# Fitting a nanobody to a NifB/NifX family protein

The target was a cyanobacterial protein of the NifB/NifX family of molybdenum-iron cluster-binding proteins, or possibly one domain of it. The site spanned two helices, a short loop and neighbouring strands, with small residues at its centre and longer polar side chains around the rim.

Target sequence: MKVAISCTGENLDAAIDPRFGRCAYFLLVDTETETSQAIANPGAKQPGGAGVQSATTVVQQGAQAVICGNLGPKAAQTLTAAGVKAYASNHATPREALEHLRQQKLSPLN

Starting nanobody: QVQLVESGGGLVQAGGSLRLSCVVSGSTFSSAVMGWYRQAPGKQRELVAAISSEGDTFYVDSVKGRFTISKDNAKKTVYLQMNSLKPEDTADYFCNLKNLSEPPYDVWGQGTQVTVSS

Computed backbone of the complex, before any changes:
């Protein structure tokens, strides 16, 4: 499964960024191959529409799920329209959040 | 129990049009997110377009302005109108039904082949 994670840095041990639309990075994780790739979030610098732009970015990268701290209503609508489920994870690393997702311990945001 | 049957694929010249249809049988259509995905040989399956239960649409950039997704709740049918077709649109096209909150979470059709000749 491909998962996009809002992150403050470029690896699985950095902090999850509480912001979805303006997070510094998205970590794109393939849970089957156990590989990850960081991309800088182009939405972070948008004067407006950051949530929609960030959602569009992760959907087009093939994300099937999203993990973030907070999700704005327009970002949630965009992810829902694309059939992408979003989950909340506060104060955890991407590594911990992925394990909690596997165990079905994360609360849905949409 | 839920089944998706695609139709409308075929061979078409570049610049041409096709309309794909996907008929859903079973109890879960109007509350689902319906989508069209495609898979070219040697590539991963990718989203093309989706439509939420509320009618909000999503398109990937490569098809915006050329493809239109729509649905008819009474007929339990989702459509993909594909205009201005290009050889790079050649792929197997798959209908998908997703429920974000309850089973069945993710249902796939068998696919319909679209081939665009230059």
């Amino acid at each position: 499964m491909k998962v996009a994670i809002s992150c403050t840095g470029e690896n699985l041990d950095a902090a999850i960024d509480p912001r979805f639309g303006r997070c510094a990075y998205f970590l794109l994780v393939d849970t089957e191959t156990e590989t990850s790739q960081a991309i800088a979030n182009p939405g972070a610098k948008q004067p407006g529409g950051a949530g929609v732009q960030s959602a569009t970015t992760v959907v087009q990268q093939g994300a099937q799920a999203v993990i973030c701290g907070n999700l704005g209503p327009k970002a949630a609508q965009t992810l829902t329209a694309a059939g992408v489920k979003a989950y909340a994870s506060n104060h955890a690393t991407p590594r911990e959040a992925l394990e909690h997702l596997r165990q079905q311990k994360l609360s849905p945001l949409n | 129990q839920v089944q998706l049957v695609e139709s409308g694929g075929g061979l078409v010249q570049a610049g041409g049009s096709l309309r794909l249809s996907c008929v859903v049988s079973g109890s879960t259509f109007s509350s689902a997110v319906m989508g069209w995905y495609r898979q070219a040989p040697g590539k991963q399956r990718e989203l093309v377009a989706a439509i939420s239960s509320e009618g909000d649409t999503f398109y990937v950039d490569s098809v915006k302005g050329r493809f239109t997704i729509s649905k008819d709740n009474a007929k339990k049918t989702v459509y993909l109108q594909m205009n201005s077709l290009k050889p790079e649109d050649t792929a197997d096209y798959f209908c998908n039904l997703k429920n974000l909150s309850e089973p069945p979470y993710d249902v796939w059709g068998q696919g319909t082949q679209v081939t665009v000749s230059s």

Each mutant was made from the best design so far, called the working design. All structures and outcomes here were computed from models of the interface, and none was measured.

At the start, the nanobody's second binding loop, CDR2, lay against the helices. Its Phe58 touched the target's Thr56, Val59, Thr78, Ala81 and Ala82, and its Asp56 formed a hydrogen bond with target Gln77. Val33 in CDR1, along with Lys98 and Leu100 in CDR3, gathered around target Gly83. From the framework, Gln44 and Asp61 made hydrogen bonds to target Lys2 and Gln60, respectively.

## CDR2 at the helix, and CDR1 beside it

The first mutant changed serine 52 to aspartate and proline 103 to leucine, and was predicted to bind far worse. The binder's Ser52 had rested against target Ala81, while Pro103 in CDR3 had no consistent partner. The mutant could not be placed reliably on the target, leaving no new contacts to inspect.

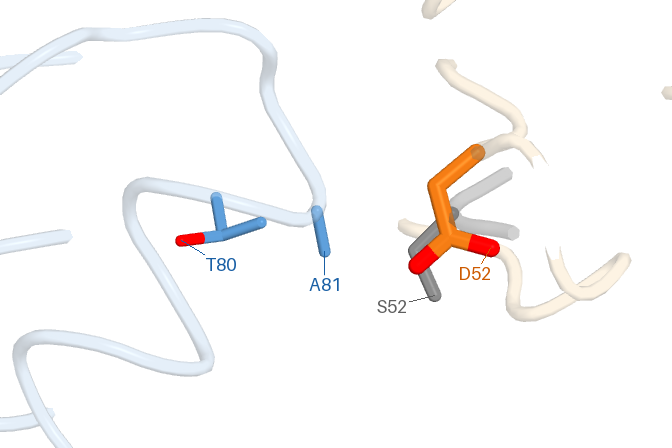
Serine 52 to aspartate near target Thr80 and Ala81, with the old side chain in gray, the new one in orange and target residues in blue. The close-ups each come from a single predicted structure, whose polar contacts are dashed; the text goes by what most predictions agree on, which may be fewer bonds.

Pairing serine 31 to threonine with serine 52 to aspartate sent computed binding sharply down. Ser31 in CDR1 had made no lasting contact, and again no dependable binding arrangement emerged. Suspicion fell on the shared aspartate, which put a charge where a small neutral side chain had met the helix.

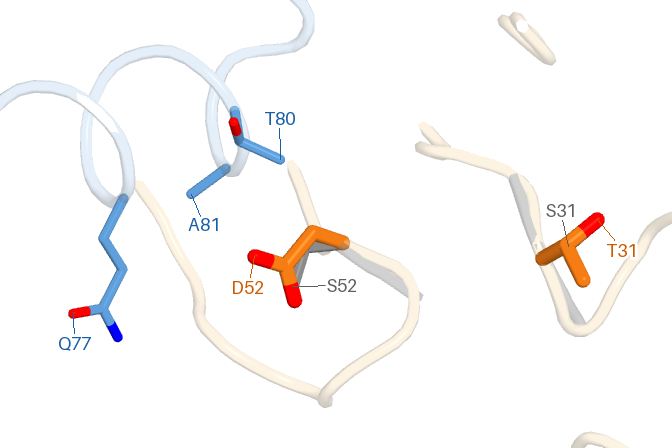
Serine 31 to threonine and serine 52 to aspartate, overlaid on the earlier pose with target Gln77, Thr80 and Ala81.

Changing serine 52 to glycine was predicted to be severely damaging. It removed the side chain that had touched target Ala81, and the nanobody's placement became uncertain. Since glycine is uncharged, this position appeared sensitive to packing or loop shape as well.

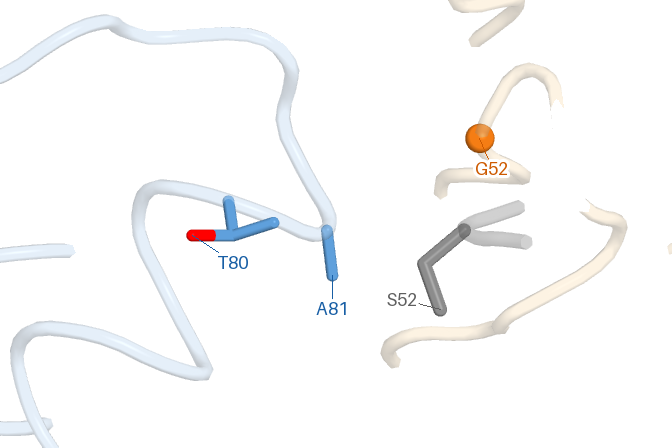
Serine 52 to glycine beside target Thr80 and Ala81.

With methionine 34 to leucine, predicted affinity was much lower. The binder's Met34 had no regular contact with the target, and the mutant gave no trustworthy complex, so contacts did not explain the loss. This residue usually points into a nanobody's core, where a branched replacement might have disturbed the support for CDR1.

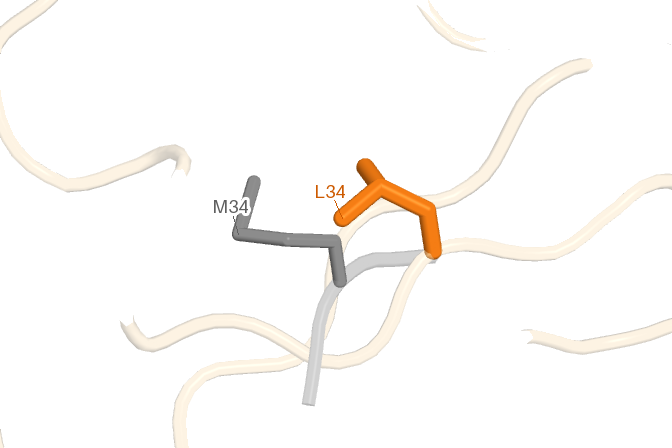
Methionine 34 to leucine, with no target residue near enough to draw.

Serine 52 to aspartate, made alone, came out far behind in the prediction. A complex with serine against target Ala81 gave way to one with no clear orientation, so this edit was enough to harm the starting design. A carboxylate is costly to shield from water, and this one may also have been repelled by the binder's nearby Asp56.

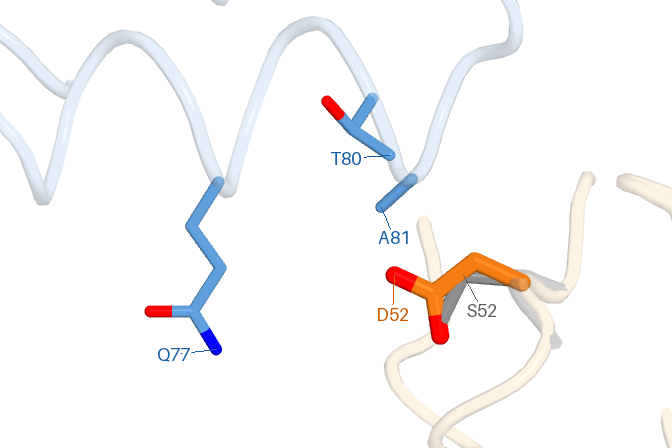
Serine 52 to aspartate, superimposed on the earlier pose near target Gln77, Thr80 and Ala81.

## The loop backbones and the rim of the site

The next mutant combined serine 53 to glycine with proline 104 to glycine, and was predicted to bind better. Position 53 in CDR2 had no steady partner before or after, while position 104 in CDR3 went from having none to brushing target Met1 and Gln64. Elsewhere, the binder's Leu100 gained packing against target Lys85, and its Gln44 lost the hydrogen bond to target Lys2. Glycine's flexibility may have let the loops settle more comfortably, though neither edit could be credited alone. Both entered the working design.

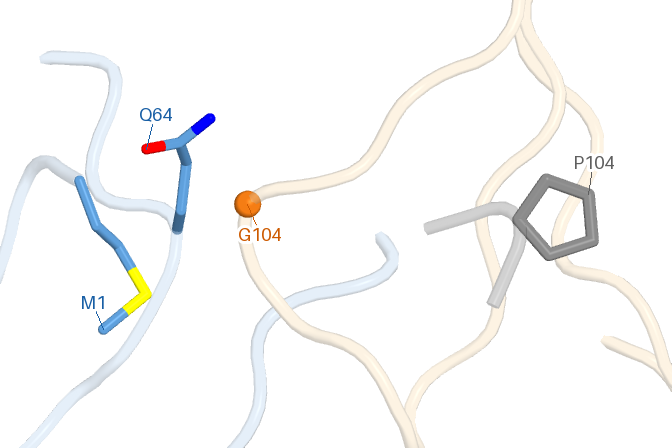
Proline 104 to glycine near target Met1 and Gln64, with the previous binder overlaid on the mutant's pose.

Computed binding fell steeply with valine 33 to proline and aspartate 56 to serine. Pro33 still lay against target Gly83, but the shorter Ser56 lost the hydrogen bond to target Gln77 and only grazed Ala81. The binder's Leu100 also lost its packing against target Thr80 and Lys85. Either the missing bond or proline's constraint on CDR1 could have been responsible.

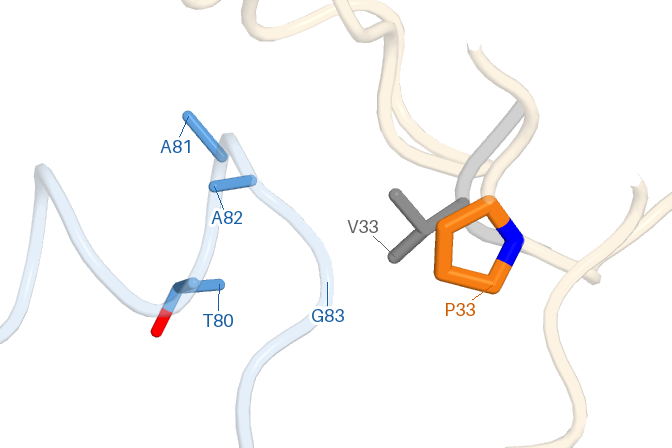
Valine 33 to proline beside target Thr80, Ala81, Ala82 and Gly83.

Serine 52 to aspartate, now made in the working design with its new glycines, was predicted to be highly damaging. Ser52 had been leaning on target Thr80 in this design, whereas the mutant had no well-defined position on the target. A more flexible neighbour at position 53 was apparently not enough to accommodate the charge.

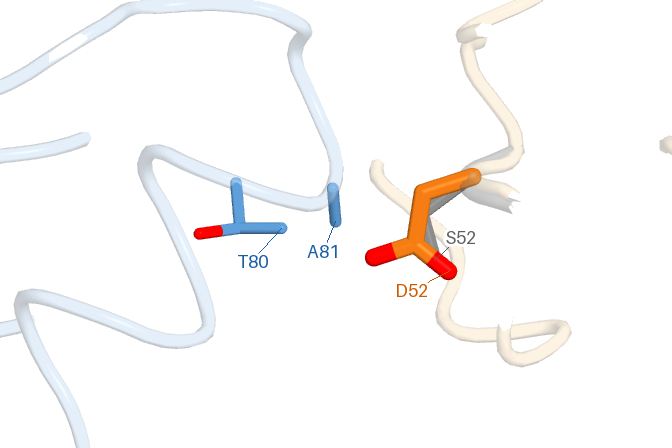
Serine 52 to aspartate, laid over the earlier pose with target Thr80 and Ala81.

Alanine 32 to glycine together with proline 103 to leucine was predicted to be tolerated, with essentially no change. Neither residue at position 32 engaged the target. Pro103 had by now come to rest against target Met1 and Lys85, and leucine touched Met1 and Tyr87 instead, while the binder's Asp61 regained a backbone hydrogen bond to target Gln60. This looked like an even trade, and the working design stayed as it was.

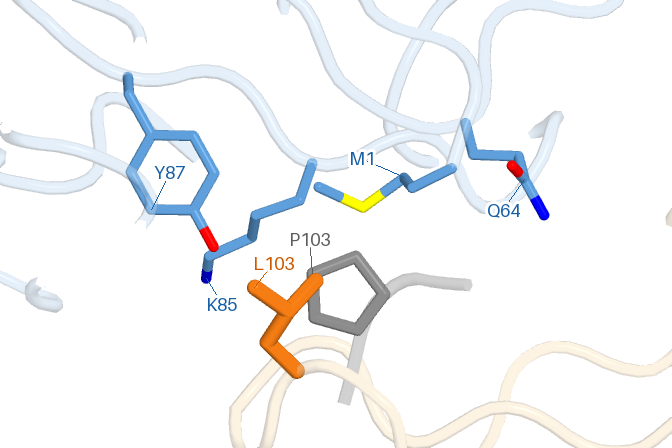
Proline 103 to leucine among target Met1, Gln64, Lys85 and Tyr87.

A mutant carrying serine 52 to phenylalanine and aspartate 56 to threonine had far lower predicted affinity. The old residues had met target Thr80 and Gln77, but the nanobody now docked differently, with Phe52 against target Thr8, Asp17 and Pro18, and Thr56 also against Pro18. The large ring probably did not fit at the original site, although losing aspartate's hydrogen bond may have contributed.

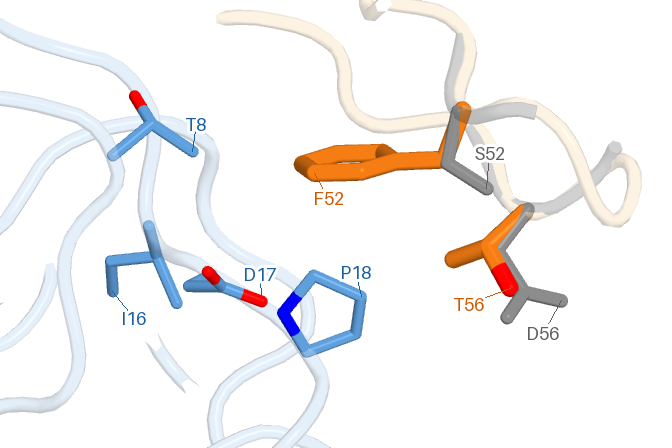
Serine 52 to phenylalanine and aspartate 56 to threonine near target Thr8, Ile16, Asp17 and Pro18, with the previous binder overlaid on the mutant's pose.

Threonine 57 to aspartate plus proline 103 to alanine finished far behind in the prediction. Position 57 only skimmed target Ala81 with either side chain. Alanine, however, made just faint contact with target Met1, Lys85 and Tyr87, where proline had sat snugly against the first two. Thinner CDR3 packing and an extra negative charge beside the binder's Asp56 were both plausible causes.

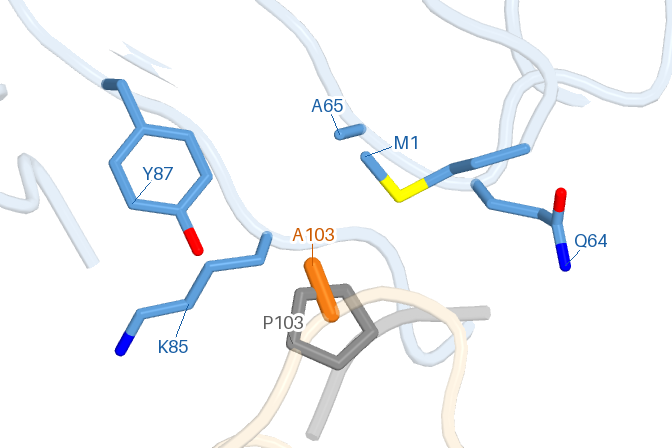
Proline 103 to alanine with target Met1, Gln64, Ala65, Lys85 and Tyr87.

Changing glycine 104 to serine raised computed binding. The glancing contacts with target Met1 and Gln64 disappeared, and serine found no steady partner of its own. The gains appeared in the framework, where Asp61 packed against target Gln60 and made a backbone hydrogen bond to it. Serine may have acted indirectly, by adjusting the shape of CDR3 and the way the nanobody sat. The working design took on Ser104 alongside Gly53.

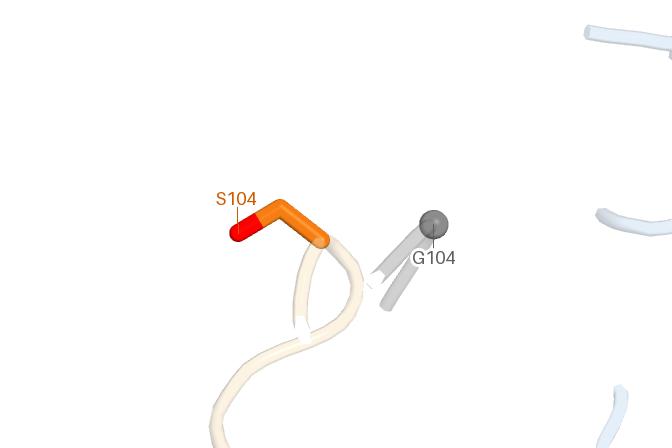
Glycine 104 to serine, with the previous binder overlaid on the mutant's pose and no target residue close enough to show.

## Along the target helix from Gln77 to the Gly83 turn

Isoleucine 51 to proline with threonine 57 to aspartate was predicted to bind much worse. Both original residues had lightly touched target Ala81. In a shifted complex, Pro51 made a backbone hydrogen bond to target Gln77, and Asp57 brushed the target's Val52. The binder's Val33 slid from target Gly83 onto Gln77, Thr80 and Ala81, its Ala50 left target Ala82, and its Asp56 lost the bond to Gln77. Proline may have distorted the base of CDR2, though the aspartate could have shared the blame.

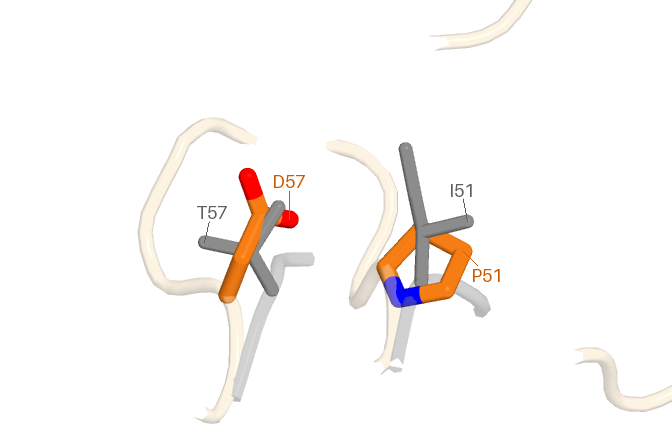
Isoleucine 51 to proline and threonine 57 to aspartate, with the previous binder overlaid on the mutant's pose and no target residue drawn.

Predicted affinity was lower after valine 33 to glycine. Valine had covered target Gly83, whereas glycine scarcely reached it or Ala81, and the nanobody shifted. Its Tyr37, Ala50 and Phe58 picked up contacts with target Val59, Ala81 and Val52, respectively, but Phe58 left target Thr56 and the binder's Asp56 let go of Gln77. Valine's bulk seemed to help hold the nanobody in register over a target residue with no side chain.

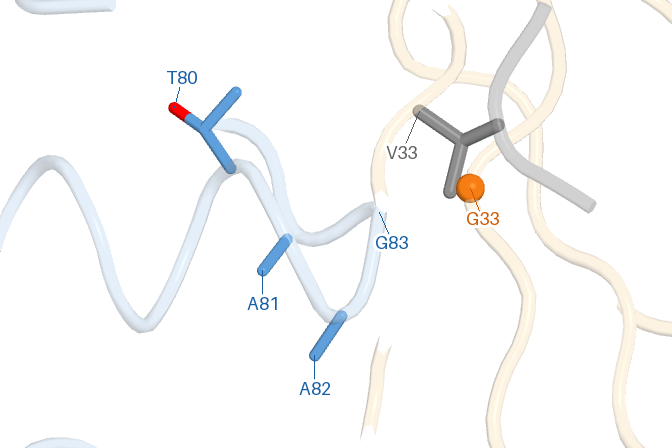
Valine 33 to glycine opposite target Thr80, Ala81, Ala82 and Gly83.

Serine 52 to aspartate and proline 103 to leucine, applied to the current working design, drove computed binding far down. Ser52 had been in light contact with target Thr80 and Ala81, and Pro103 had rested on target Lys85. No reliable complex was found for the mutant. Because Leu103 had been tolerated in an earlier prediction, aspartate was the likelier cause.

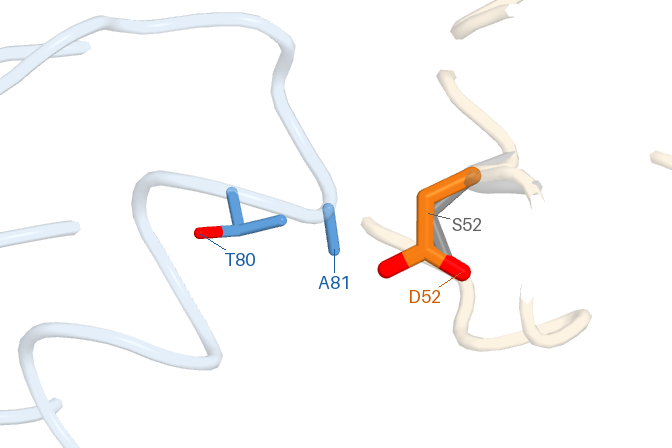
Serine 52 to aspartate, placed on the earlier pose beside target Thr80 and Ala81.

The prediction for serine 52 to valine was also far worse. Serine's slight contact with target Thr80 and Ala81 was replaced by an unresolved docking arrangement. A nonpolar group might seem a natural partner for alanine, but valine's branching may have crowded the loop, or the loop may have needed a polar group here to hold its shape.

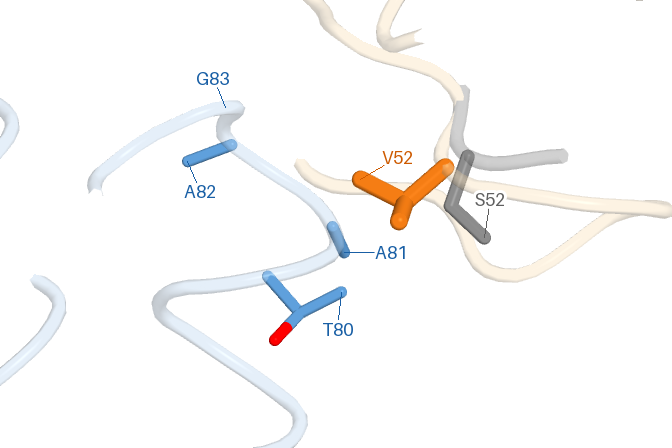
Serine 52 to valine, overlaid on the earlier pose with target Thr80, Ala81, Ala82 and Gly83.

Aspartate 56 to tyrosine with proline 103 to leucine left predicted affinity about level. Tyr56 gave up the hydrogen bond to target Gln77 but still lay against it, and Leu103 kept the contact with target Lys85 while adding Tyr87. The broad aromatic ring, the leucine or both may have made up for the lost bond. The working design was unchanged.

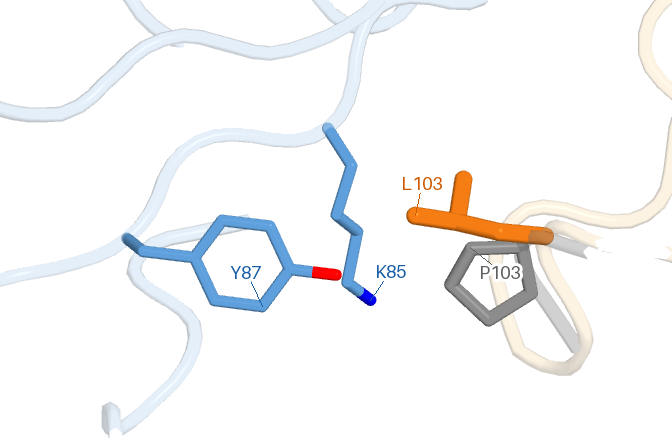
Proline 103 to leucine beside target Lys85 and Tyr87.

Serine 52 to aspartate with aspartate 56 to tyrosine came out ahead in the prediction. Asp52 packed against target Ala81, where serine had only grazed Thr80 and Ala81, and Tyr56 again rested on target Gln77 without the hydrogen bond. Every earlier Asp52 mutant had retained Asp56, placing two negative charges close together in one short loop. Tyrosine plausibly relieved that repulsion and let the small, polar Asp52 settle against the helix. Neither edit was tested alone on this working design, so the credit went to the pair, and both were kept.

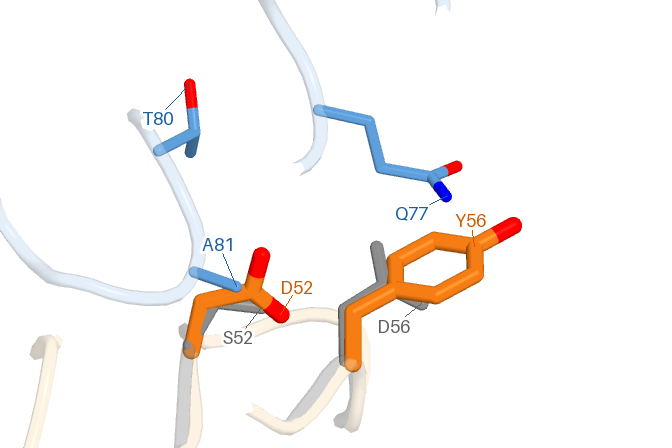
Serine 52 to aspartate and aspartate 56 to tyrosine with target Gln77, Thr80 and Ala81.

## The interface as a whole

That mutant was the best design overall, and was predicted to bind far better than the starting nanobody. It differed from the start by serine 52 to aspartate, serine 53 to glycine, aspartate 56 to tyrosine and proline 104 to serine. Its interface was modelled with confidence.

Final nanobody: QVQLVESGGGLVQAGGSLRLSCVVSGSTFSSAVMGWYRQAPGKQRELVAAIDGEGYTFYVDSVKGRFTISKDNAKKTVYLQMNSLKPEDTADYFCNLKNLSEPSYDVWGQGTQVTVSS

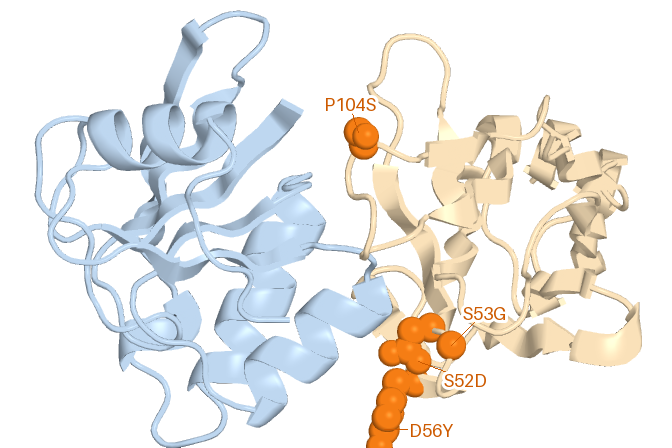
The whole final complex, with the target in pale blue, the binder in pale orange and the side chains that differ from the start as orange spheres.

The predictions favored a binder that closely covered the target's small Ala81, Ala82 and Gly83. The aromatic Phe58 bridged the helices, Leu47 and Ala50 met Ala82, and Val33, Lys98 and Leu100 surrounded Gly83. Hydrogen bonds secured the edges, joining binder Gln44 to target Lys2, Asp61 to target Gln60 and, through the backbone, Leu100 to target Lys85. Of these binder residues only Val33 was edited, so the case for the others rested on their modelled contacts.

In CDR2, the predictions favored a small polar residue at position 52, matched to its neighbour at 56: serine when 56 was aspartate or, better, aspartate when 56 was a tyrosine lying against target Gln77. Glycine was accommodated at 53. In CDR3, proline or leucine at 103 supplied nonpolar contact with the target's strands, and serine was preferred to glycine at 104.

The predictions disfavored glycine or valine at 52, glycine at 33 and leucine at 34. Phenylalanine at 52, proline at 33 or 51, serine or threonine at 56, aspartate at 57 and alanine at 103 also warranted caution, though each was seen only alongside another edit. The most repeated warning was against crowding CDR2 with negative charge, since every mutant that added an aspartate there while keeping Asp56 was predicted to bind far worse.